# Antibody Fv against the ribonuclease P protein component from Nitrosomonadales

Target sequence: MVQTFPRRYRISRREGFSQILKTRAQTTSWFAIHWEDGKAGHARLGVTVSKRVVPTAVGRNRIKRLIREQFRAISRHGLSRDIVVRLRKQPGKTERLEAGKVLTDAFKRILAVNE

Starting design, numbered sequentially along each chain: VH: QVQLPESGPRLVKPSETLSLTCSVSGESDPLIDYWITWIRQHPGKGLEWIGNILPDGLTRYSPSLKTRLTISIDTSKNQFYLRLNSATAADTAVYYCAREEIPNVNRPNHNKYEYVWGQGTTVTVSS VL: DIVMTQSPLSLPVTPGEPASISCRSSQSLVDNSGRNLLDWYLQKPGQSPQLLIYLASKRFSGVPDRFSGSGSGTYFTLKISRVEAEDVGVYYCMQFMQLPFTFGQGTKVEIK

All structures and binding effects here are predictions; none comes from a measurement.

## CDR-H1 and CDR-H2

Round 1 makes heavy-chain P30G in CDR-H1, where the proline's backbone hydrogen-bonds to target R88. Predicted affinity shows a large decline from the running best, still the starting design. The variant has no reliable pose, but glycine may loosen the loop that presents this bond.

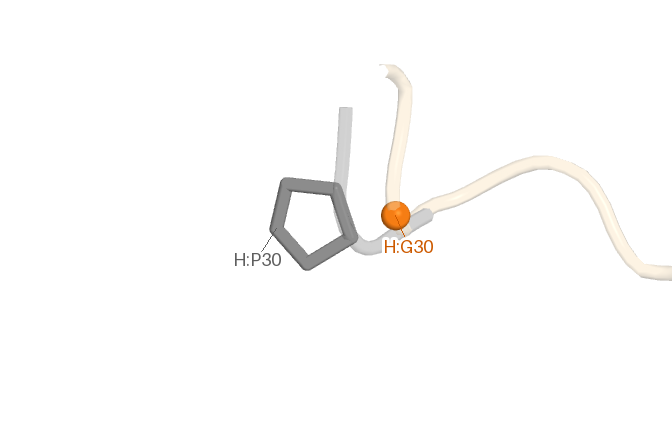
Heavy-chain P30G laid onto the earlier pose, with the old side chain gray, the new one orange and no target residue (blue in close-ups) near enough to draw. Dashes in these pictures mark polar contacts in a single prediction; the description keeps to bonds found in a majority of the models.

Round 2 makes heavy-chain L54F in CDR-H2, replacing a leucine that rests against target R86. Computed against the running best, the outcome is strongly negative for binding. No dependable complex emerges; the ring is possibly too bulky beside the arginine.

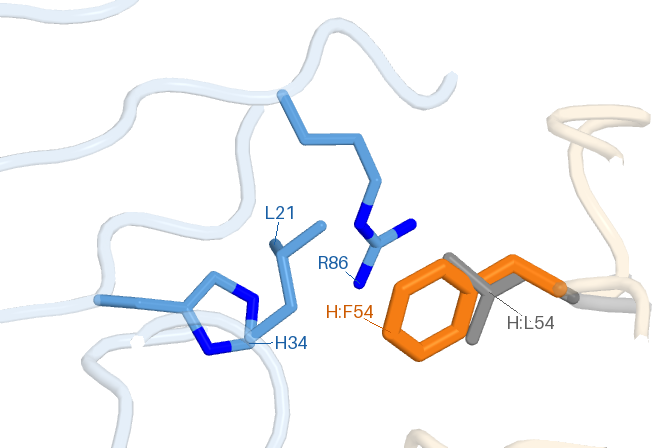
Heavy-chain L54F with target L21, H34 and R86.

Round 3 pairs heavy-chain L31I and D56S. L31 lies against target T28, while D56 forms a salt bridge with target R86, contacts R88 and hydrogen-bonds through its backbone to S50. The modeled pair appears to impair binding severely, and the pose becomes uncertain. Serine cannot form the salt bridge, a plausible cost, though neither change is tested alone.

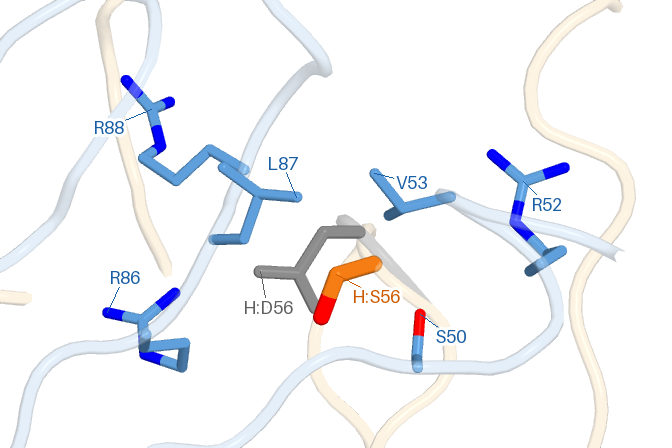
Heavy-chain D56S with target S50, R86 and R88.

## CDR-H3 and CDR-L1

Round 4 makes heavy-chain I102Q in CDR-H3, where isoleucine sits against target R24 and H34. For predicted binding, this is highly detrimental. Without a trustworthy pose, one can only infer that a polar amide fills this spot less well than a branched hydrocarbon.

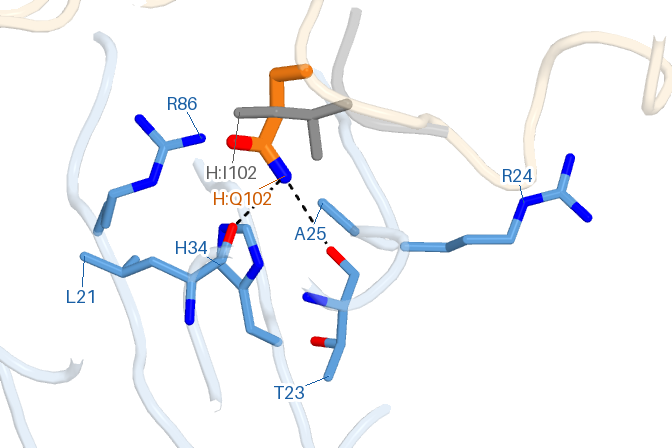
Heavy-chain I102Q with target R24, A25 and H34.

Round 5 makes heavy-chain N104L, replacing an asparagine that touches target T27 and hydrogen-bonds to its backbone. The computed binding verdict is very unfavorable, with no settled pose. Leucine is similar in size but lacks the amide, so the hydrogen bond probably matters.

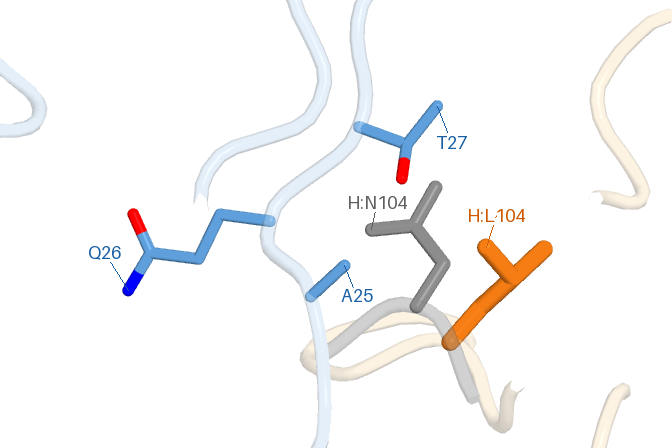
Heavy-chain N104L with target A25, Q26 and T27.

Round 6 makes light-chain R35H in CDR-L1. The arginine forms a salt bridge with target E36 but also lies near the positive target R24. Predicted affinity improves, and this becomes the running best. Histidine only grazes target Q19 and E36, while heavy-chain E100 gains packing against target K22. Relief of the repulsion seems to outweigh the lost salt bridge.

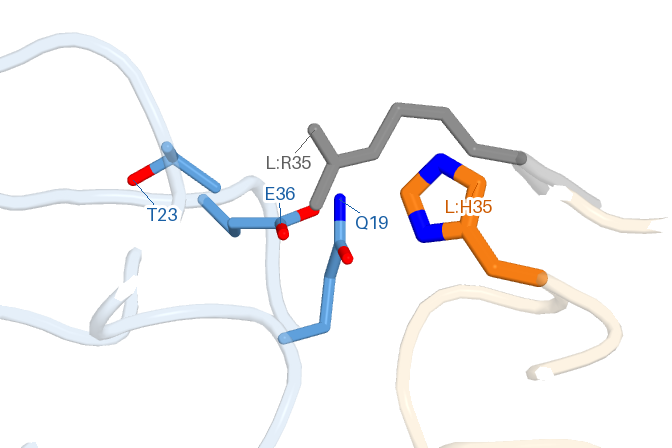
Light-chain R35H with target Q19, T23 and E36.

## Heavy-chain loops facing the target's arginines

Round 7 combines heavy-chain L31M and R60Y. L31 contacts target T28, and R60, in CDR-H2, just brushes target F17. The computed outcome against the running best is sharply negative for binding. No reliable pose is available to explain this or to assign it to either change.

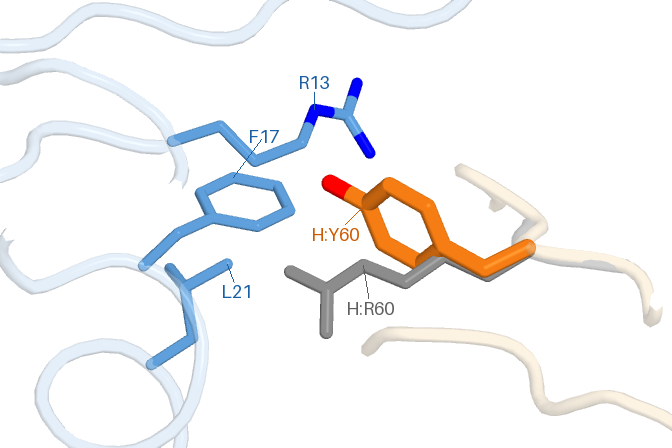
Heavy-chain R60Y laid onto the earlier pose, with target R13, F17 and L21.

Round 8 makes heavy-chain L54E, again replacing the leucine against target R86. In the model it appears to impair binding greatly, leaving the pose unresolved. Although glutamate could pair with arginine, heavy-chain D33 and D56 already serve that role in the running best. A further acid may crowd their charges while removing a nonpolar contact.

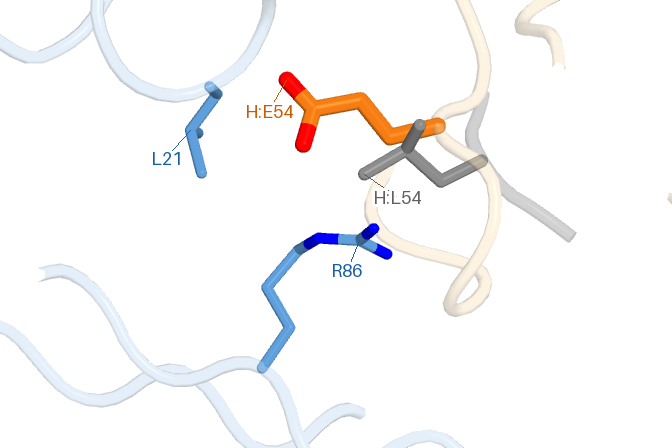
Heavy-chain L54E laid onto the earlier pose, with target L21 and R86.

Round 9 combines heavy-chain L31E and D56E. L31 rests on target T28, and D56 bonds to target S50 and R86. For binding, the pair is predicted to be beneficial, and both changes join the running best.

Heavy-chain E56 keeps both bonds. E31 contacts target S29 and makes a salt bridge and a backbone hydrogen bond with target R88, as P30 loses its own bond to that arginine. Smaller contacts shift elsewhere, with heavy-chain R60 now against target S18. The added charge pair is a likely contributor, but the two changes share the credit.

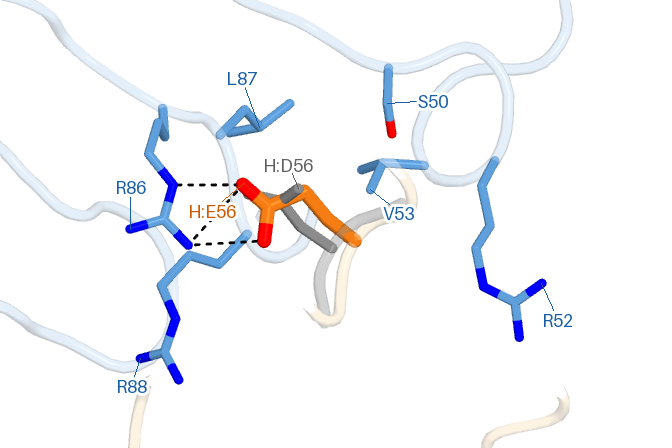
Heavy-chain D56E with target S50, R86 and R88.

## Around target residues 18 to 26

Round 10 makes heavy-chain V105P in CDR-H3. The valine nestles among target R24, A25, Q26 and W35, and its backbone hydrogen-bonds to that of A25. The predicted binding verdict is strongly unfavorable. Proline retains only the R24 contact. It has no backbone NH and restricts the chain's shape, which probably breaks the pairing of the two backbones.

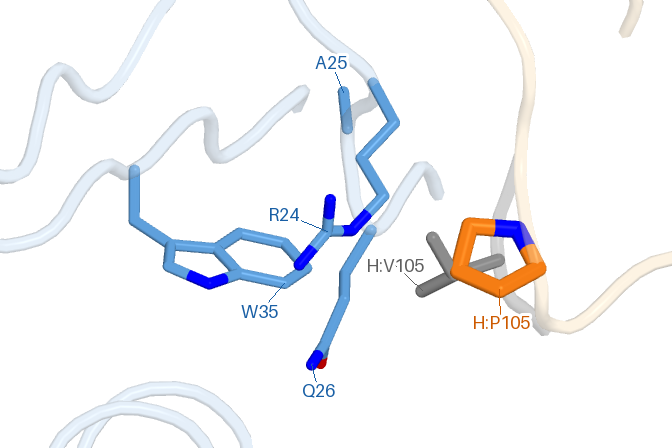
Heavy-chain V105P with target R24, A25, Q26 and W35.

Round 11 makes heavy-chain R60F, replacing the arginine that now lies against target S18. Predicted affinity improves over the running best, and the change is carried forward. Phenylalanine covers both S18 and L21 of the target, and heavy-chain W35 gains contact with target K22. The ring likely suits this partly hydrophobic helix surface, while also removing a positive charge near a basic target. Round 7's loss may therefore reflect tyrosine's hydroxyl, the accompanying L31M or the earlier background.

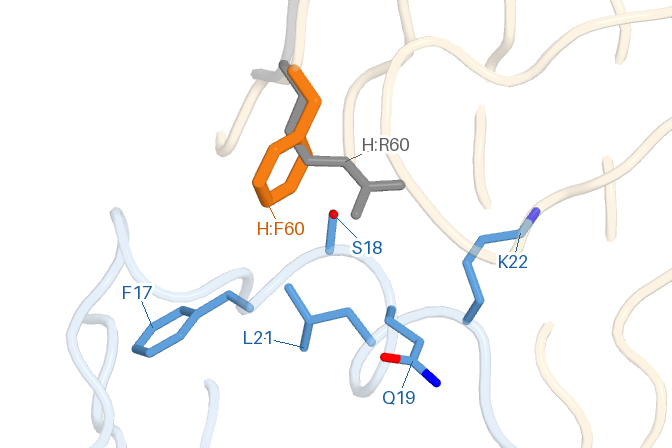
Heavy-chain R60F with target S18, L21 and K22.

Round 12 makes light-chain F101Q in CDR-L3, where the ring leans on target K22. The computed outcome is essentially flat for binding, so the running best stands. Glutamine hardly reaches the lysine. The ring may be dispensable because light-chain F96 and heavy-chain W35 and E100 also engage K22.

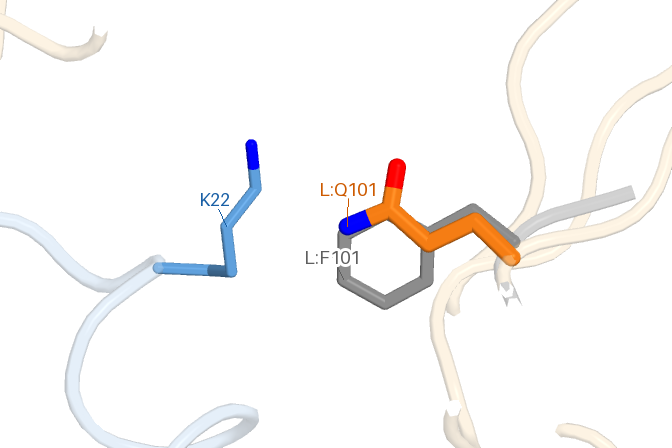
Light-chain F101Q with target K22.

## Heavy-chain loops near target R86 and R88

Round 13 makes heavy-chain D33V in CDR-H1. The aspartate forms a salt bridge with target R86 and touches R88. As modeled, the change appears to impair binding badly. Valine contacts target A25 instead, heavy-chain E31 loses both bonds to R88, and CDR-H3 rearranges its hydrogen bonds to target T27. The aspartate thus seems both to hold one arginine and to help position the other.

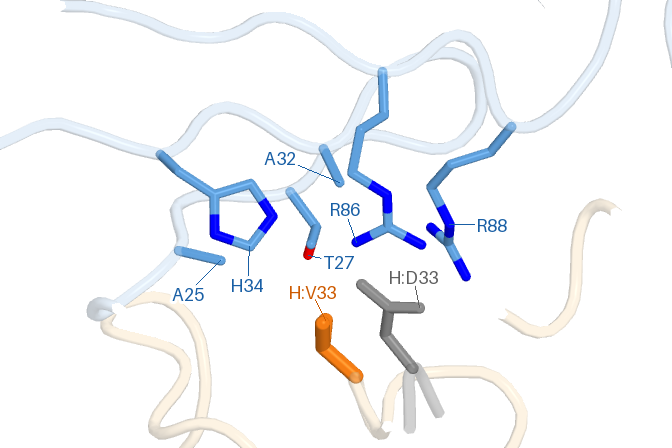
Heavy-chain D33V with target A25, R86 and R88.

Round 14 combines heavy-chain L54W and N106Y. L54 rests against target R86, while N106, in CDR-H3, only skims target Q26, T27 and R109. For predicted binding, the pair is highly detrimental.

Tryptophan contacts target L21 and R86, and tyrosine lies along target Q26 to T28, hydrogen-bonding to Q26 and R109. However, heavy-chain E31 loses its bonds to target R88, and heavy-chain W35 leaves target L21. The new contacts apparently displace more useful ones. Bulk at position 54 is a suspect given round 2, though the effects cannot be separated.

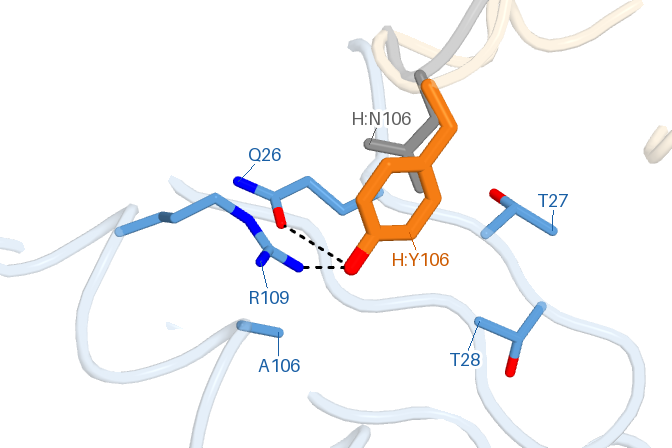
Heavy-chain N106Y with target Q26, T27, T28 and R109.

Round 15 makes heavy-chain P30T, at a proline that no longer has a steady target contact. The computed binding verdict is neutral, and the change is not kept. Threonine makes only a glancing contact with target R88. The contrast with round 1 may arise because threonine is less flexible than glycine, or because heavy-chain E31 now holds R88.

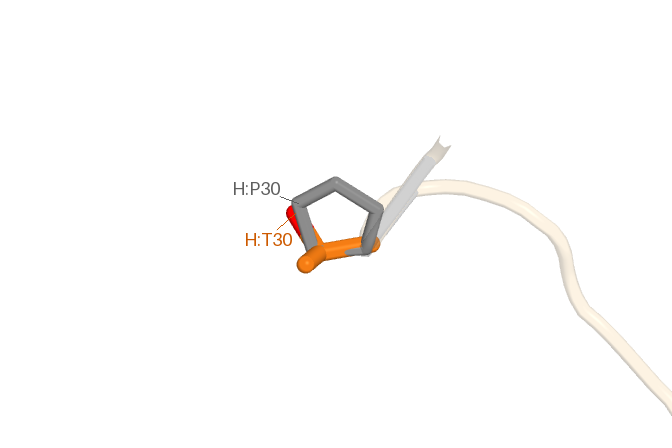
Heavy-chain P30T, with no target residue near enough to draw.

## CDR-L3

Round 16 combines light-chain L99N and F101E, whose original side chains touch target S18 and K22 respectively. Predicted affinity shows no real departure from the running best, which is retained. N99 hydrogen-bonds to K22 and E101 forms a salt bridge with it, but heavy-chain E100 loses its own salt bridge and heavy-chain W35 loses its contact there. The lysine appears simply to swap partners.

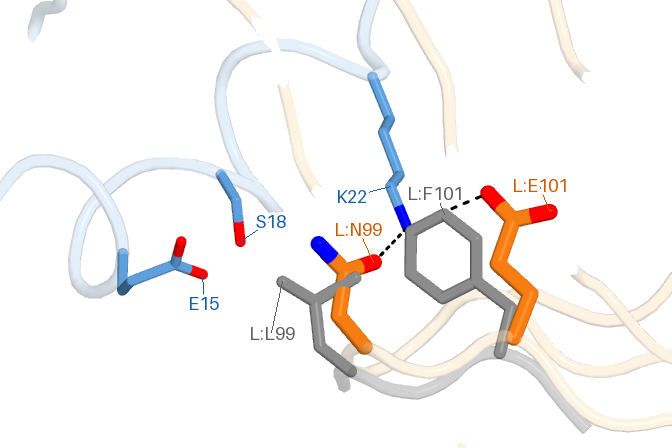
Light-chain L99N and F101E with target E15, S18 and K22.

## What the target wants

The best design comes from round 11 and carries light-chain R35H with heavy-chain L31E, D56E and R60F. Its modeled interface is confident, and it is predicted to bind far better than the starting design.

Final design: VH: QVQLPESGPRLVKPSETLSLTCSVSGESDPEIDYWITWIRQHPGKGLEWIGNILPEGLTFYSPSLKTRLTISIDTSKNQFYLRLNSATAADTAVYYCAREEIPNVNRPNHNKYEYVWGQGTTVTVSS VL: DIVMTQSPLSLPVTPGEPASISCRSSQSLVDNSGHNLLDWYLQKPGQSPQLLIYLASKRFSGVPDRFSGSGSGTYFTLKISRVEAEDVGVYYCMQFMQLPFTFGQGTKVEIK

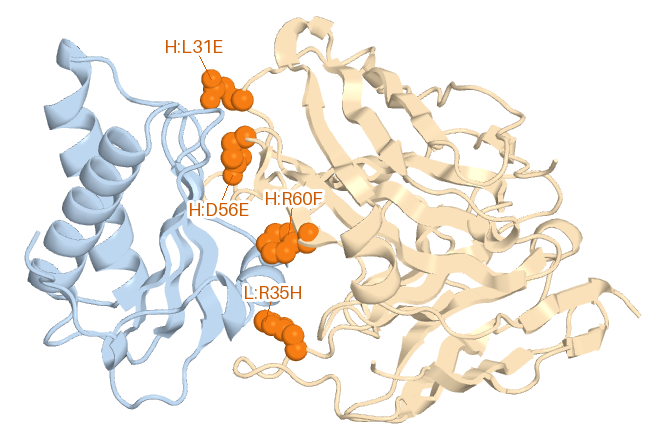
The whole final complex, with the target pale blue, the binder pale orange and side chains that differ from the start as orange spheres.

The predictions favor acidic heavy-chain residues around the target's arginines: D33 and E56 for R86, and E31 for R88. Only D33 is tested by a single change. Next to them, heavy-chain position 54 does best as leucine, with neither an aromatic ring nor another acid.

Along target R24 to T27, they favor a CDR-H3 with nonpolar I102, hydrogen-bonding N104 and a V105 whose backbone pairs with target A25. On the target's helix, they favor phenylalanine at heavy-chain 60 over S18 and L21. Target K22 seems adequately served by heavy-chain E100 and nearby rings, and light-chain 101 tolerates polar replacements.

The predictions argue against arginine at light-chain 35 near target R24, glycine at heavy-chain 30, proline at heavy-chain 105, and new contacts that come at the expense of the salt bridges to target R86 and R88.